Biochemist: A lone glutamate on a helix stands out in a site otherwise built from strands and loops. The target is the tRNA-binding domain of the phenylalanine--tRNA ligase beta subunit from Synechococcus elongatus.

Its sequence: RTWAAGVVVGRVLEREQHPNADRLSVCQVEIGQAEPVTIVCGASNVRADIWVAVATLGSYLPCIDLKLKPTKLRGVRSEGMICSLSELGLTKESEGIHIFPEDAGLQAGQPVG

The starting nanobody: EVQLVESGGGLVQPGGSLRLSCAASGFSFSFNGMYWVRQAPGKGLEWVSEISPDGSSTKYPQSVRGRFTISRDNAKNTLYLQMNSLRPEDTAVYYCAKGWRANGYFVLDDDLDVRGQGTLVTVSS

Predicted complex (target, then binder):
């Protein structure tokens, strides 16, 4: 079992209010691929210019039994998931998404864990 | 493979009651928010009810509030919808659907990728 497989460091480049859902953000996230991906995120602490953990398309998060696939959410296609520590299985509970320190020498696309 | 199988539909008179069931398999039922949606003849899909993974939070649109009650039995992997005071406008195919996780809460995806085949409820004299 590999709960880190397909989870990479991402950089949130832009965050905007979802046009059709007050509780959702539409994020452009650099994950080490040719182009940034669009990710719909429901966390209250997501913002531009942060380092985050991103479950990429095709990955599986065993602690929440979630296989990541492209999913249309209120008219916006989401291409991954910005994760909390509990969604990664690193804690039993967490509040919001996990944000890595700015000084950790991170690069978009590097594996988490 | 993920399966949702609805049952309990049928013909009922206005003012009557029905209880729908949805048997879930192939995924961790208790980790997921669950939904009932319906589609009346010639209409689009309408959200009818929502329940949190542990059953502690339920939500309803105004059209059914006070008449419909969603519940779940996580030990049996079963979702329920108790429908009371039924009206002709409740006539529809009712679907059970699994929500999509959006960091701490669930939302229905536009395509309803994980849903059952539906059960028909007809409210007519």
């Amino acid at each position: 079992r590999t709960w880190a497989a397909g989870v990479v460091v991402g950089r949130v480049l832009e965050r905007e209010q979802h046009p059709n859902a007050d509780r959702l953000s539409v994020c452009q996230v650099e994950i080490g691929q040719a182009e940034p991906v669009t990710i719909v995120c429901g966390a209250s602490n997501v913002r531009a210019d942060i380092w985050v953990a991103v479950a990429t398309l095709g990955s599986y998060l065993p602690c929440i039994d979630l296989k990541l696939k492209p999913t249309k959410l209120r008219g916006v296609r989401s291409e991954g998931m910005i994760c909390s520590l509990s969604e990664l299985g690193l804690t039993k509970e967490s509040e919001g998404i996990h944000i890595f320190p700015e000084d950790a020498g991170l690069q978009a696309g590097q594996p988490v864990g | 493979e993920v399966q949702l199988v609805e049952s309990g539909g049928g013909l009922v008179q206005p003012g009557g009651s029905l209880r729908l069931s949805c048997a879930a398999s192939g995924f961790s039922f208790s980790f997921n928010g669950m939904y009932w949606v319906r589609q009346a003849p010639g209409k689009g899909l309408e959200w009818v009810s929502e329940i949190s993974p542990d059953g502690s939070s339920t939500k309803y649109p105004q059209s059914v509030r006070g008449r419909f009650t969603i519940s779940r039995d996580n030990a049996k992997n079963t979702l329920y919808l108790q429908m009371n005071s039924l009206r002709p406008e409740d006539t529809a195919v009712y679907y059970c659907a699994k929500g999509w996780r959006a960091n701490g809460y669930f939302v229905l995806d536009d395509d309803l990728d994980v849903r059952g085949q539906g059960t028909l409820v007809t409210v007519s004299s």

How do they meet?

Structural biologist: Every structure and binding outcome here is computed, with no measured affinity behind it. Numbering runs sequentially along each chain, without an antibody scheme. The binder's CDR1 lies against target Ile64 and Asp65. In CDR3, Asn103 hydrogen-bonds to that glutamate, target Glu87, while other residues cover target Arg23, Leu24 and the stretch from Lys69 to Gly75.

Biochemist: Is Val107→Ile in the binder bad news for binding?

Structural biologist: Yes, predicted binding suffers. Val107 in CDR3 rests against target Leu73 and Arg74, and the variant has no reliable pose to explain the loss. The start remains our reference, the best design so far, on which each variant is built.

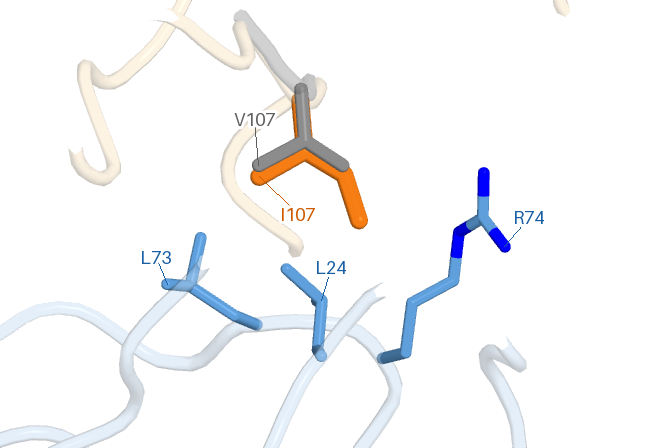
Val107→Ile near target Leu73 and Arg74, with the old side chain gray, the new one orange and target residues blue. Each close-up shows one of several predicted models, with close polar atoms joined by dashes; only those that persist from model to model count as bonds in the text.

Biochemist: Is Phe27→Trp + Tyr105→Val + Val107→Ile a gain or a loss?

Structural biologist: A large predicted gain, and the new reference. In CDR1, Trp27 leans on target Asp65, which phenylalanine only grazes. Position 105 trades target Arg23 and Leu24 for Gly42, and Ile107 keeps only target Arg74. Binder Arg101 loses its salt bridge to target Glu87. No single replacement can take the credit.

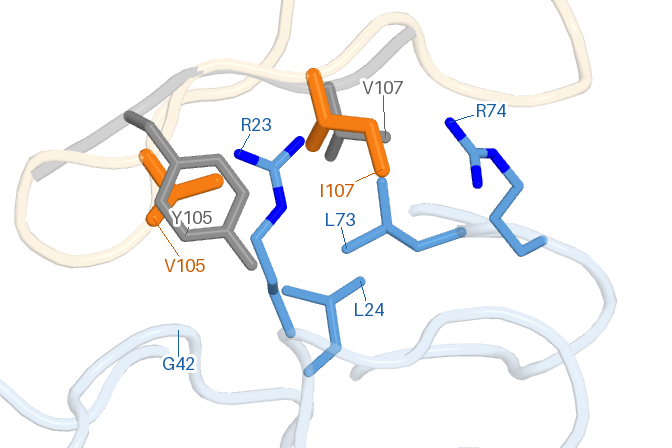
Tyr105→Val + Val107→Ile with target Arg23, Leu24, Gly42 and Arg74.

Biochemist: Consider Trp27→His + Ile107→Trp. Does it raise, lower or preserve binding?

Structural biologist: It lowers predicted binding sharply, leaving no dependable pose. Histidine offers target Asp65 less surface, and tryptophan may crowd the loop around target Arg74, but either could be responsible.

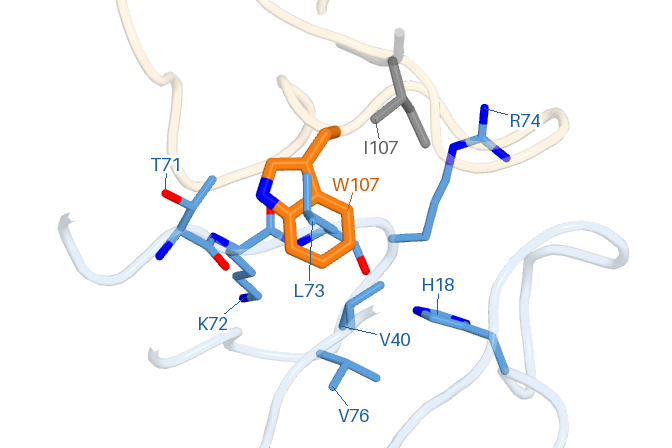
Ile107→Trp laid onto the reference pose, near target Leu73 and Arg74.

Biochemist: Does Ile107→Val retain less affinity than the reference?

Structural biologist: Yes, far less is predicted. Valine touches target Leu24 and Leu73 instead of Arg74, and the return of binder Arg101's salt bridge doesn't compensate. Since isoleucine hurts the starting design, its value apparently depends on the residues at binder positions 27 or 105.

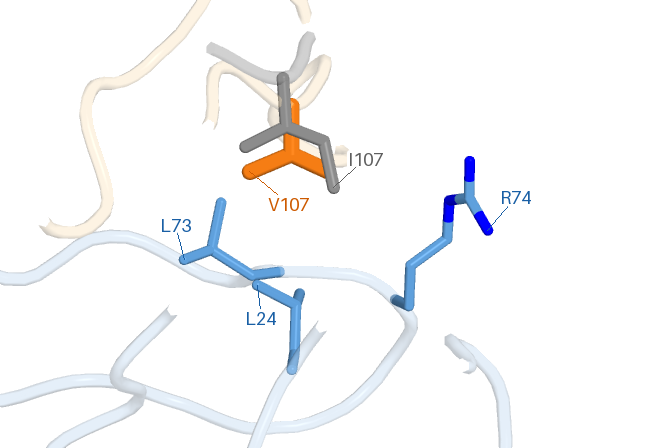
Ile107→Val beside target Leu24, Leu73 and Arg74.

Biochemist: Should Asn103→Asp + Gly104→Ala go into affinity maturation?

Structural biologist: No, it badly undermines modelled binding. Asn103 hydrogen-bonds to target Glu87 and the Ile82 backbone, while Gly104 just brushes Glu87. Aspartate might repel that glutamate, and alanine might restrict the loop, though no trustworthy pose supports either idea.

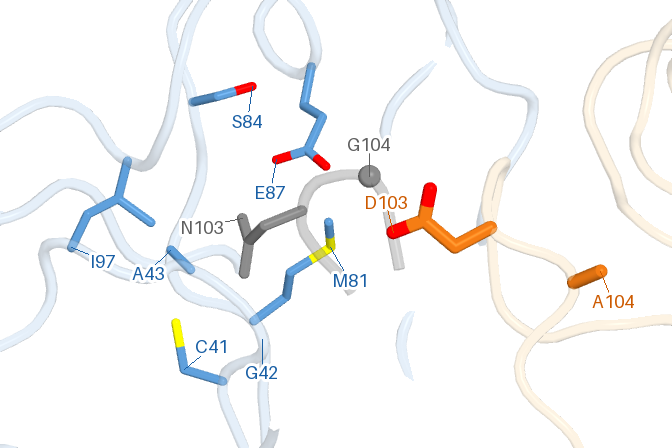
Asn103→Asp + Gly104→Ala laid onto the reference pose, near target Ala43 and Glu87.

Biochemist: Is Asn103→Thr alone bad news?

Structural biologist: Yes, predicted binding suffers greatly, and the binder's placement becomes uncertain. Threonine is uncharged, so I infer that the reach and hydrogen-bonding pattern of asparagine's amide matter here.

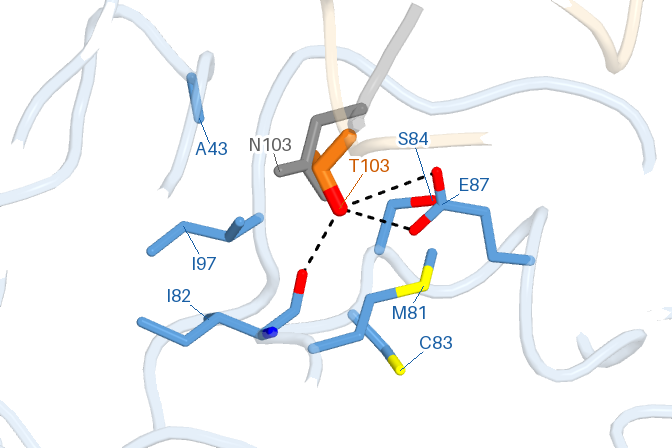
Asn103→Thr among target Ala43, Ile82 and Glu87.

Biochemist: In your view, is Ala102→Val a gain or a loss?

Structural biologist: A predicted gain, so it joins the reference. Alanine hardly reaches target Gly42 and Glu87, whereas valine nestles against target Leu24, Val40 and Cys41, probably filling a small hydrophobic hollow. Binder Trp100 also regains contact with target Leu66 and Lys69.

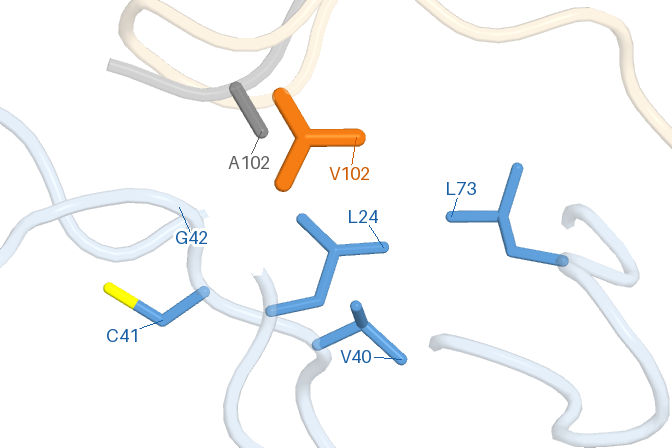
Ala102→Val with target Leu24, Val40 and Cys41.

Biochemist: Take Trp100→Tyr. Does binding rise, fall or hold?

Structural biologist: It roughly holds in the prediction, and the reference keeps tryptophan. Trp100 spans target Leu66, Lys69, Thr71 and Leu73, while tyrosine retains only Thr71. The contacts don't explain why that costs so little.

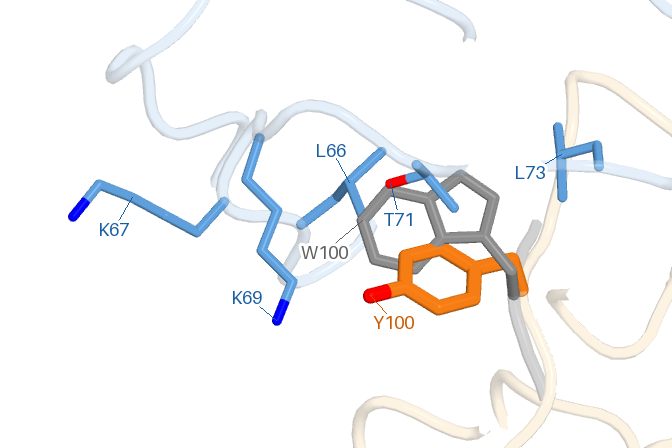
Trp100→Tyr against target Leu66, Lys69, Thr71 and Leu73.

Biochemist: Does Asp110→Lys retain less affinity?

Structural biologist: Yes, computed affinity is much lower, with no convincing pose. Asp110 in CDR3 pairs backbone to backbone with target Lys72 and hydrogen-bonds to the backbone of target Arg74 and Gly75. A short carboxylate suits backbone amides; lysine presumably forfeits that and brings positive charge to a basic stretch.

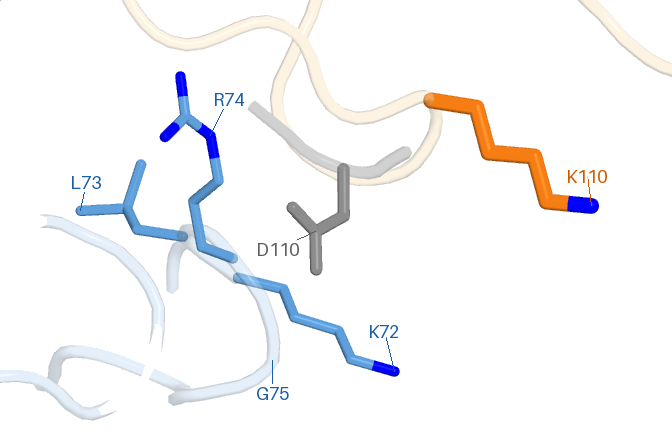
Asp110→Lys laid onto the reference pose, beside target Lys72, Arg74 and Gly75.

Biochemist: Should Phe31→Met + Asn32→Tyr be carried forward?

Structural biologist: Yes, the pair boosts predicted binding and becomes the reference. Met31 keeps target Ile64 but lets go of Asp65. Asn32 has no consistent partner, whereas Tyr32 hydrogen-bonds to the backbone of target Ile64 and Asp65 and lies against Leu66. That plausibly anchors CDR1, although neither replacement is tested alone.

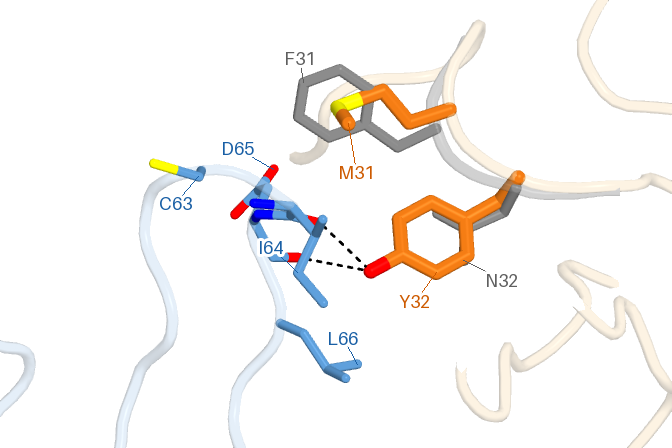
Phe31→Met + Asn32→Tyr with target Ile64, Asp65 and Leu66.

Biochemist: Does Ser28→His + Val105→His + Asp109→Leu spell trouble?

Structural biologist: Yes, modelled binding drops steeply. His28 preserves the bonds to target Asp65, His105 adds hydrogen bonds to target Arg23 and Gly42 but leaves Leu24, and Leu109 settles on target Thr71. Meanwhile, binder Asp110 loses target Lys72 and binder Tyr32 loses target Leu66. Those losses may outweigh the additions.

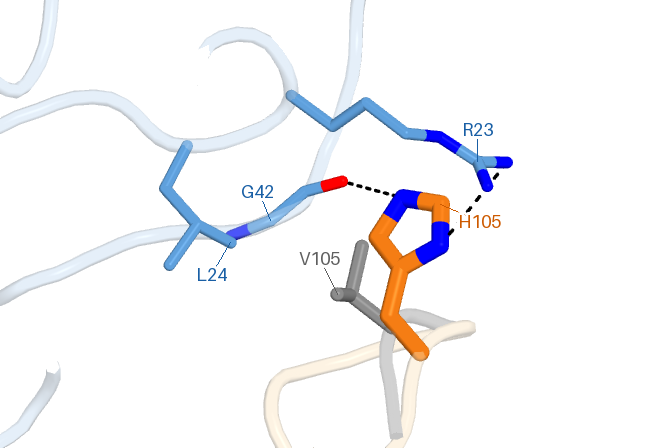
Val105→His near target Arg23, Leu24 and Gly42.

Biochemist: Would you call Val102→Trp a gain or a loss?

Structural biologist: A large predicted loss, without a credible pose. The indole is probably too big for the space valine occupies between target Leu24, Val40 and Cys41.

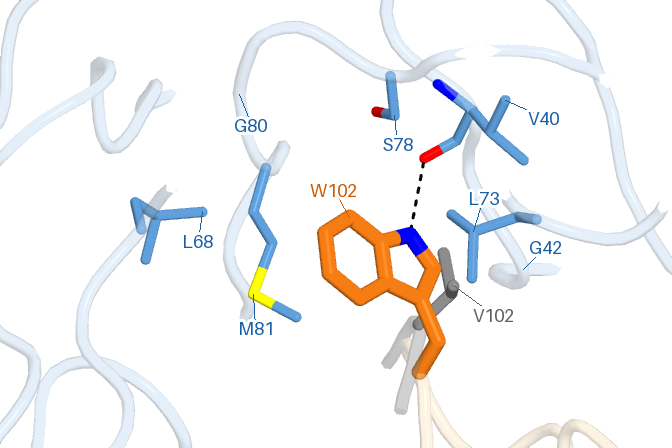
Val102→Trp among target Val40, Gly42, Leu73 and Met81.

Biochemist: Consider Val102→Met + Asp113→Trp. What happens to binding?

Structural biologist: It is predicted to fall a long way. Methionine may fit valine's hollow poorly, and tryptophan cannot reproduce the salt bridge from Asp113, late in CDR3, to target Lys69. No clear pose emerges, and the two effects can't be separated.

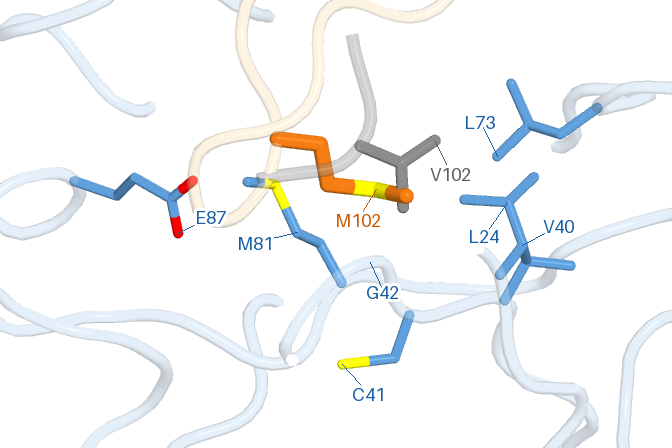
Val102→Met with target Leu24, Val40 and Cys41.

Biochemist: Does Val105→Ile retain less affinity than the reference?

Structural biologist: No, about the same is expected, so valine stays. Both touch target Arg23, Leu24 and Gly42, suggesting room for another carbon but little reward for it.

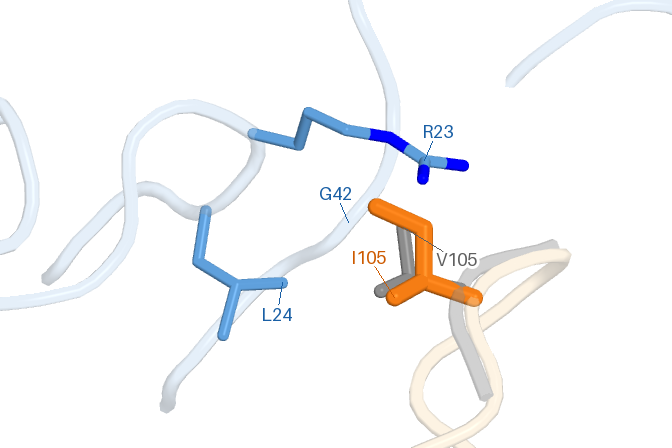
Val105→Ile beside target Arg23, Leu24 and Gly42.

Biochemist: Does Val102→Phe belong in a maturation round?

Structural biologist: No, it severely weakens predicted binding. The ring meets target Leu73 instead of Leu24, Val40 and Cys41. Like the tryptophan result, this suggests a hollow too small for an aromatic side chain.

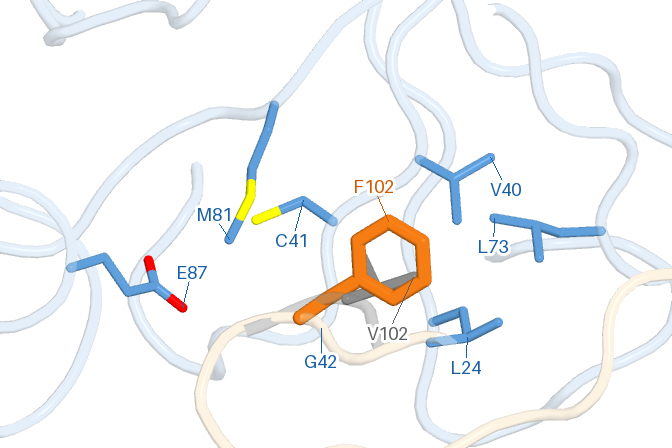
Val102→Phe near target Leu24, Val40, Cys41 and Leu73.

Biochemist: Is Ser28→Thr + Met31→Lys + Ile107→Thr bad news?

Structural biologist: Yes, computed binding suffers heavily. Thr28 and Lys31 lose their hold on target Asp65 and Ile64, and binder Tyr32 loses its contacts too. Thr107 shifts from target Arg74 to Leu24 and Leu73. Binder Trp47 and Leu108 pick up that arginine, but seemingly cannot make up for the losses.

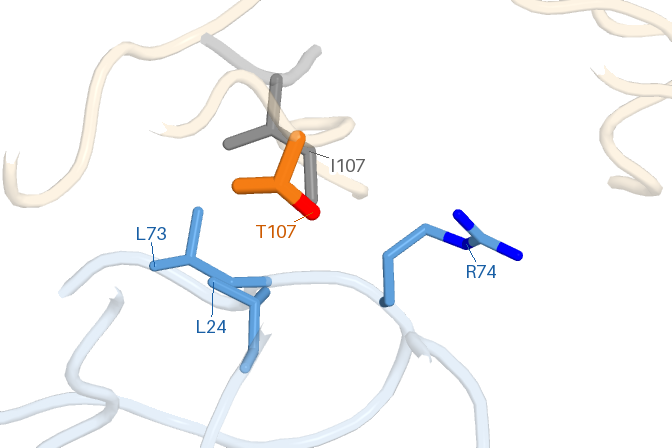
Ile107→Thr with target Leu24, Leu73 and Arg74.

Biochemist: Is Asp111→Glu a gain or a loss?

Structural biologist: Seemingly neither; the prediction is a wash, and the reference stands. This CDR3 aspartate only skims target Lys72, while the longer glutamate forms a salt bridge with target Arg77. The cost of shedding water may cancel the attraction.

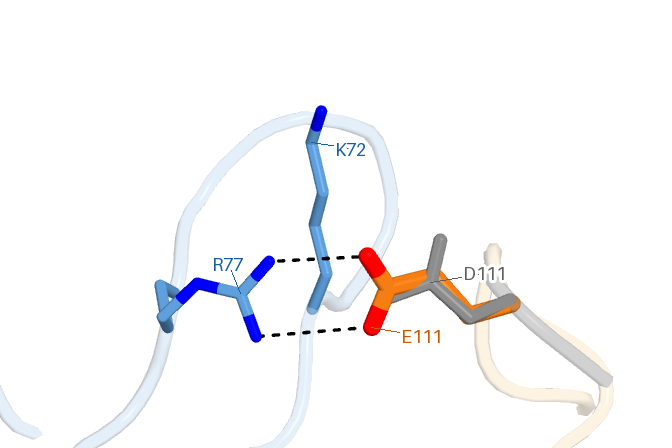
Asp111→Glu near target Lys72 and Arg77.

Biochemist: Does Gly104→Arg + Ile107→Glu raise, lower or preserve binding?

Structural biologist: It greatly lowers modelled binding. Glu107 touches target Leu24 and forms a salt bridge with Arg74, but Arg104 scarcely reaches target Glu87, and binder Tyr32 loses target Leu66. Perhaps charge pairing substitutes poorly for isoleucine's packing, or the loop needs glycine's flexibility.

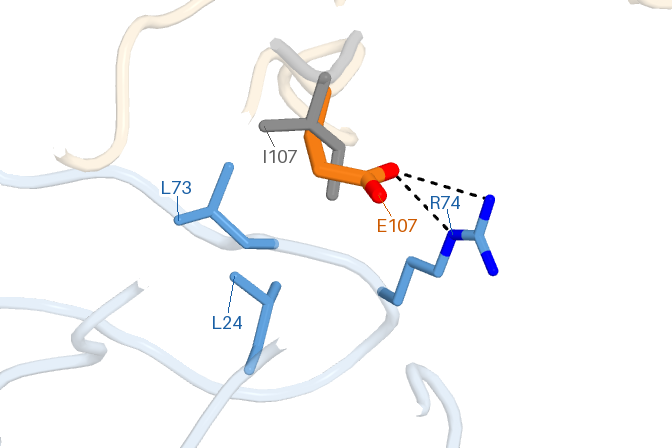
Ile107→Glu beside target Leu24, Leu73 and Arg74.

Biochemist: Does Tyr32→Trp + Asn103→Thr retain less affinity?

Structural biologist: Yes, much less is predicted. Trp32 keeps the hydrogen bond to the backbone of target Ile64 but not Asp65. In this reference, Asn103 bonds to target Glu87 and the backbone of Gly42, Ala43 and Ile82; of those bonds, threonine keeps only the one to Ile82. That fits its poor showing alone, though Trp32 may contribute.

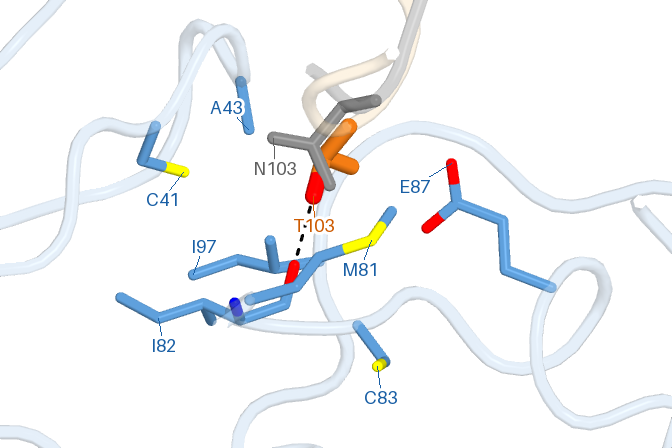
Asn103→Thr with target Ala43, Ile82, Glu87 and Ile97.

Biochemist: Which design comes out best overall?

Structural biologist: The one carrying Phe27→Trp + Phe31→Met + Asn32→Tyr + Ala102→Val + Tyr105→Val + Val107→Ile. It is predicted to bind far better than the start, with a confidently modelled interface.

Its sequence: EVQLVESGGGLVQPGGSLRLSCAASGWSFSMYGMYWVRQAPGKGLEWVSEISPDGSSTKYPQSVRGRFTISRDNAKNTLYLQMNSLRPEDTAVYYCAKGWRVNGVFILDDDLDVRGQGTLVTVSS

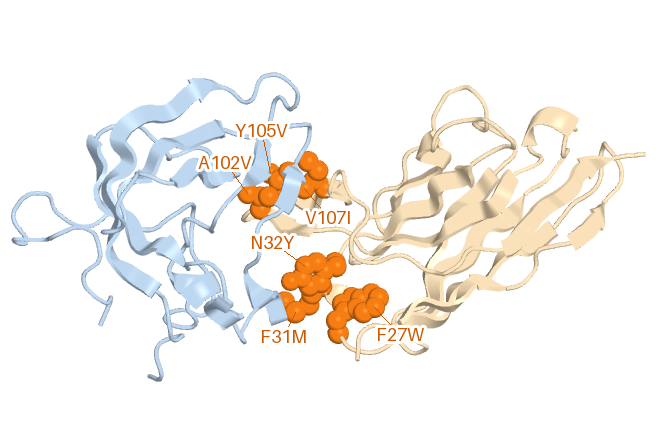
The whole final complex, with the target pale blue, the binder pale orange and side chains that differ from the start as orange spheres.

Biochemist: So what does this target want from a binder?

Structural biologist: The predictions favor compact, branched hydrophobic side chains in CDR3: Val102 against target Leu24, Val40 and Cys41, valine or isoleucine at 105, and, in this background, Ile107 against target Arg74. They also favor short polar groups that bond to the target's backbone, namely binder Asn103 and Asp110.

In CDR1, the favored combination is Trp27, Ser28, Met31 and Tyr32 along target Ile64 to Leu66, though their separate contributions are unresolved. So is that of binder Asp113's salt bridge to target Lys69. The binder tolerates tyrosine at 100 and glutamate at 111.

The predictions argue against aromatic bulk at binder position 102, threonine at 103 and lysine at 110. They also caution against trusting an added salt bridge or hydrogen bond when existing packing and backbone bonds are lost along with it.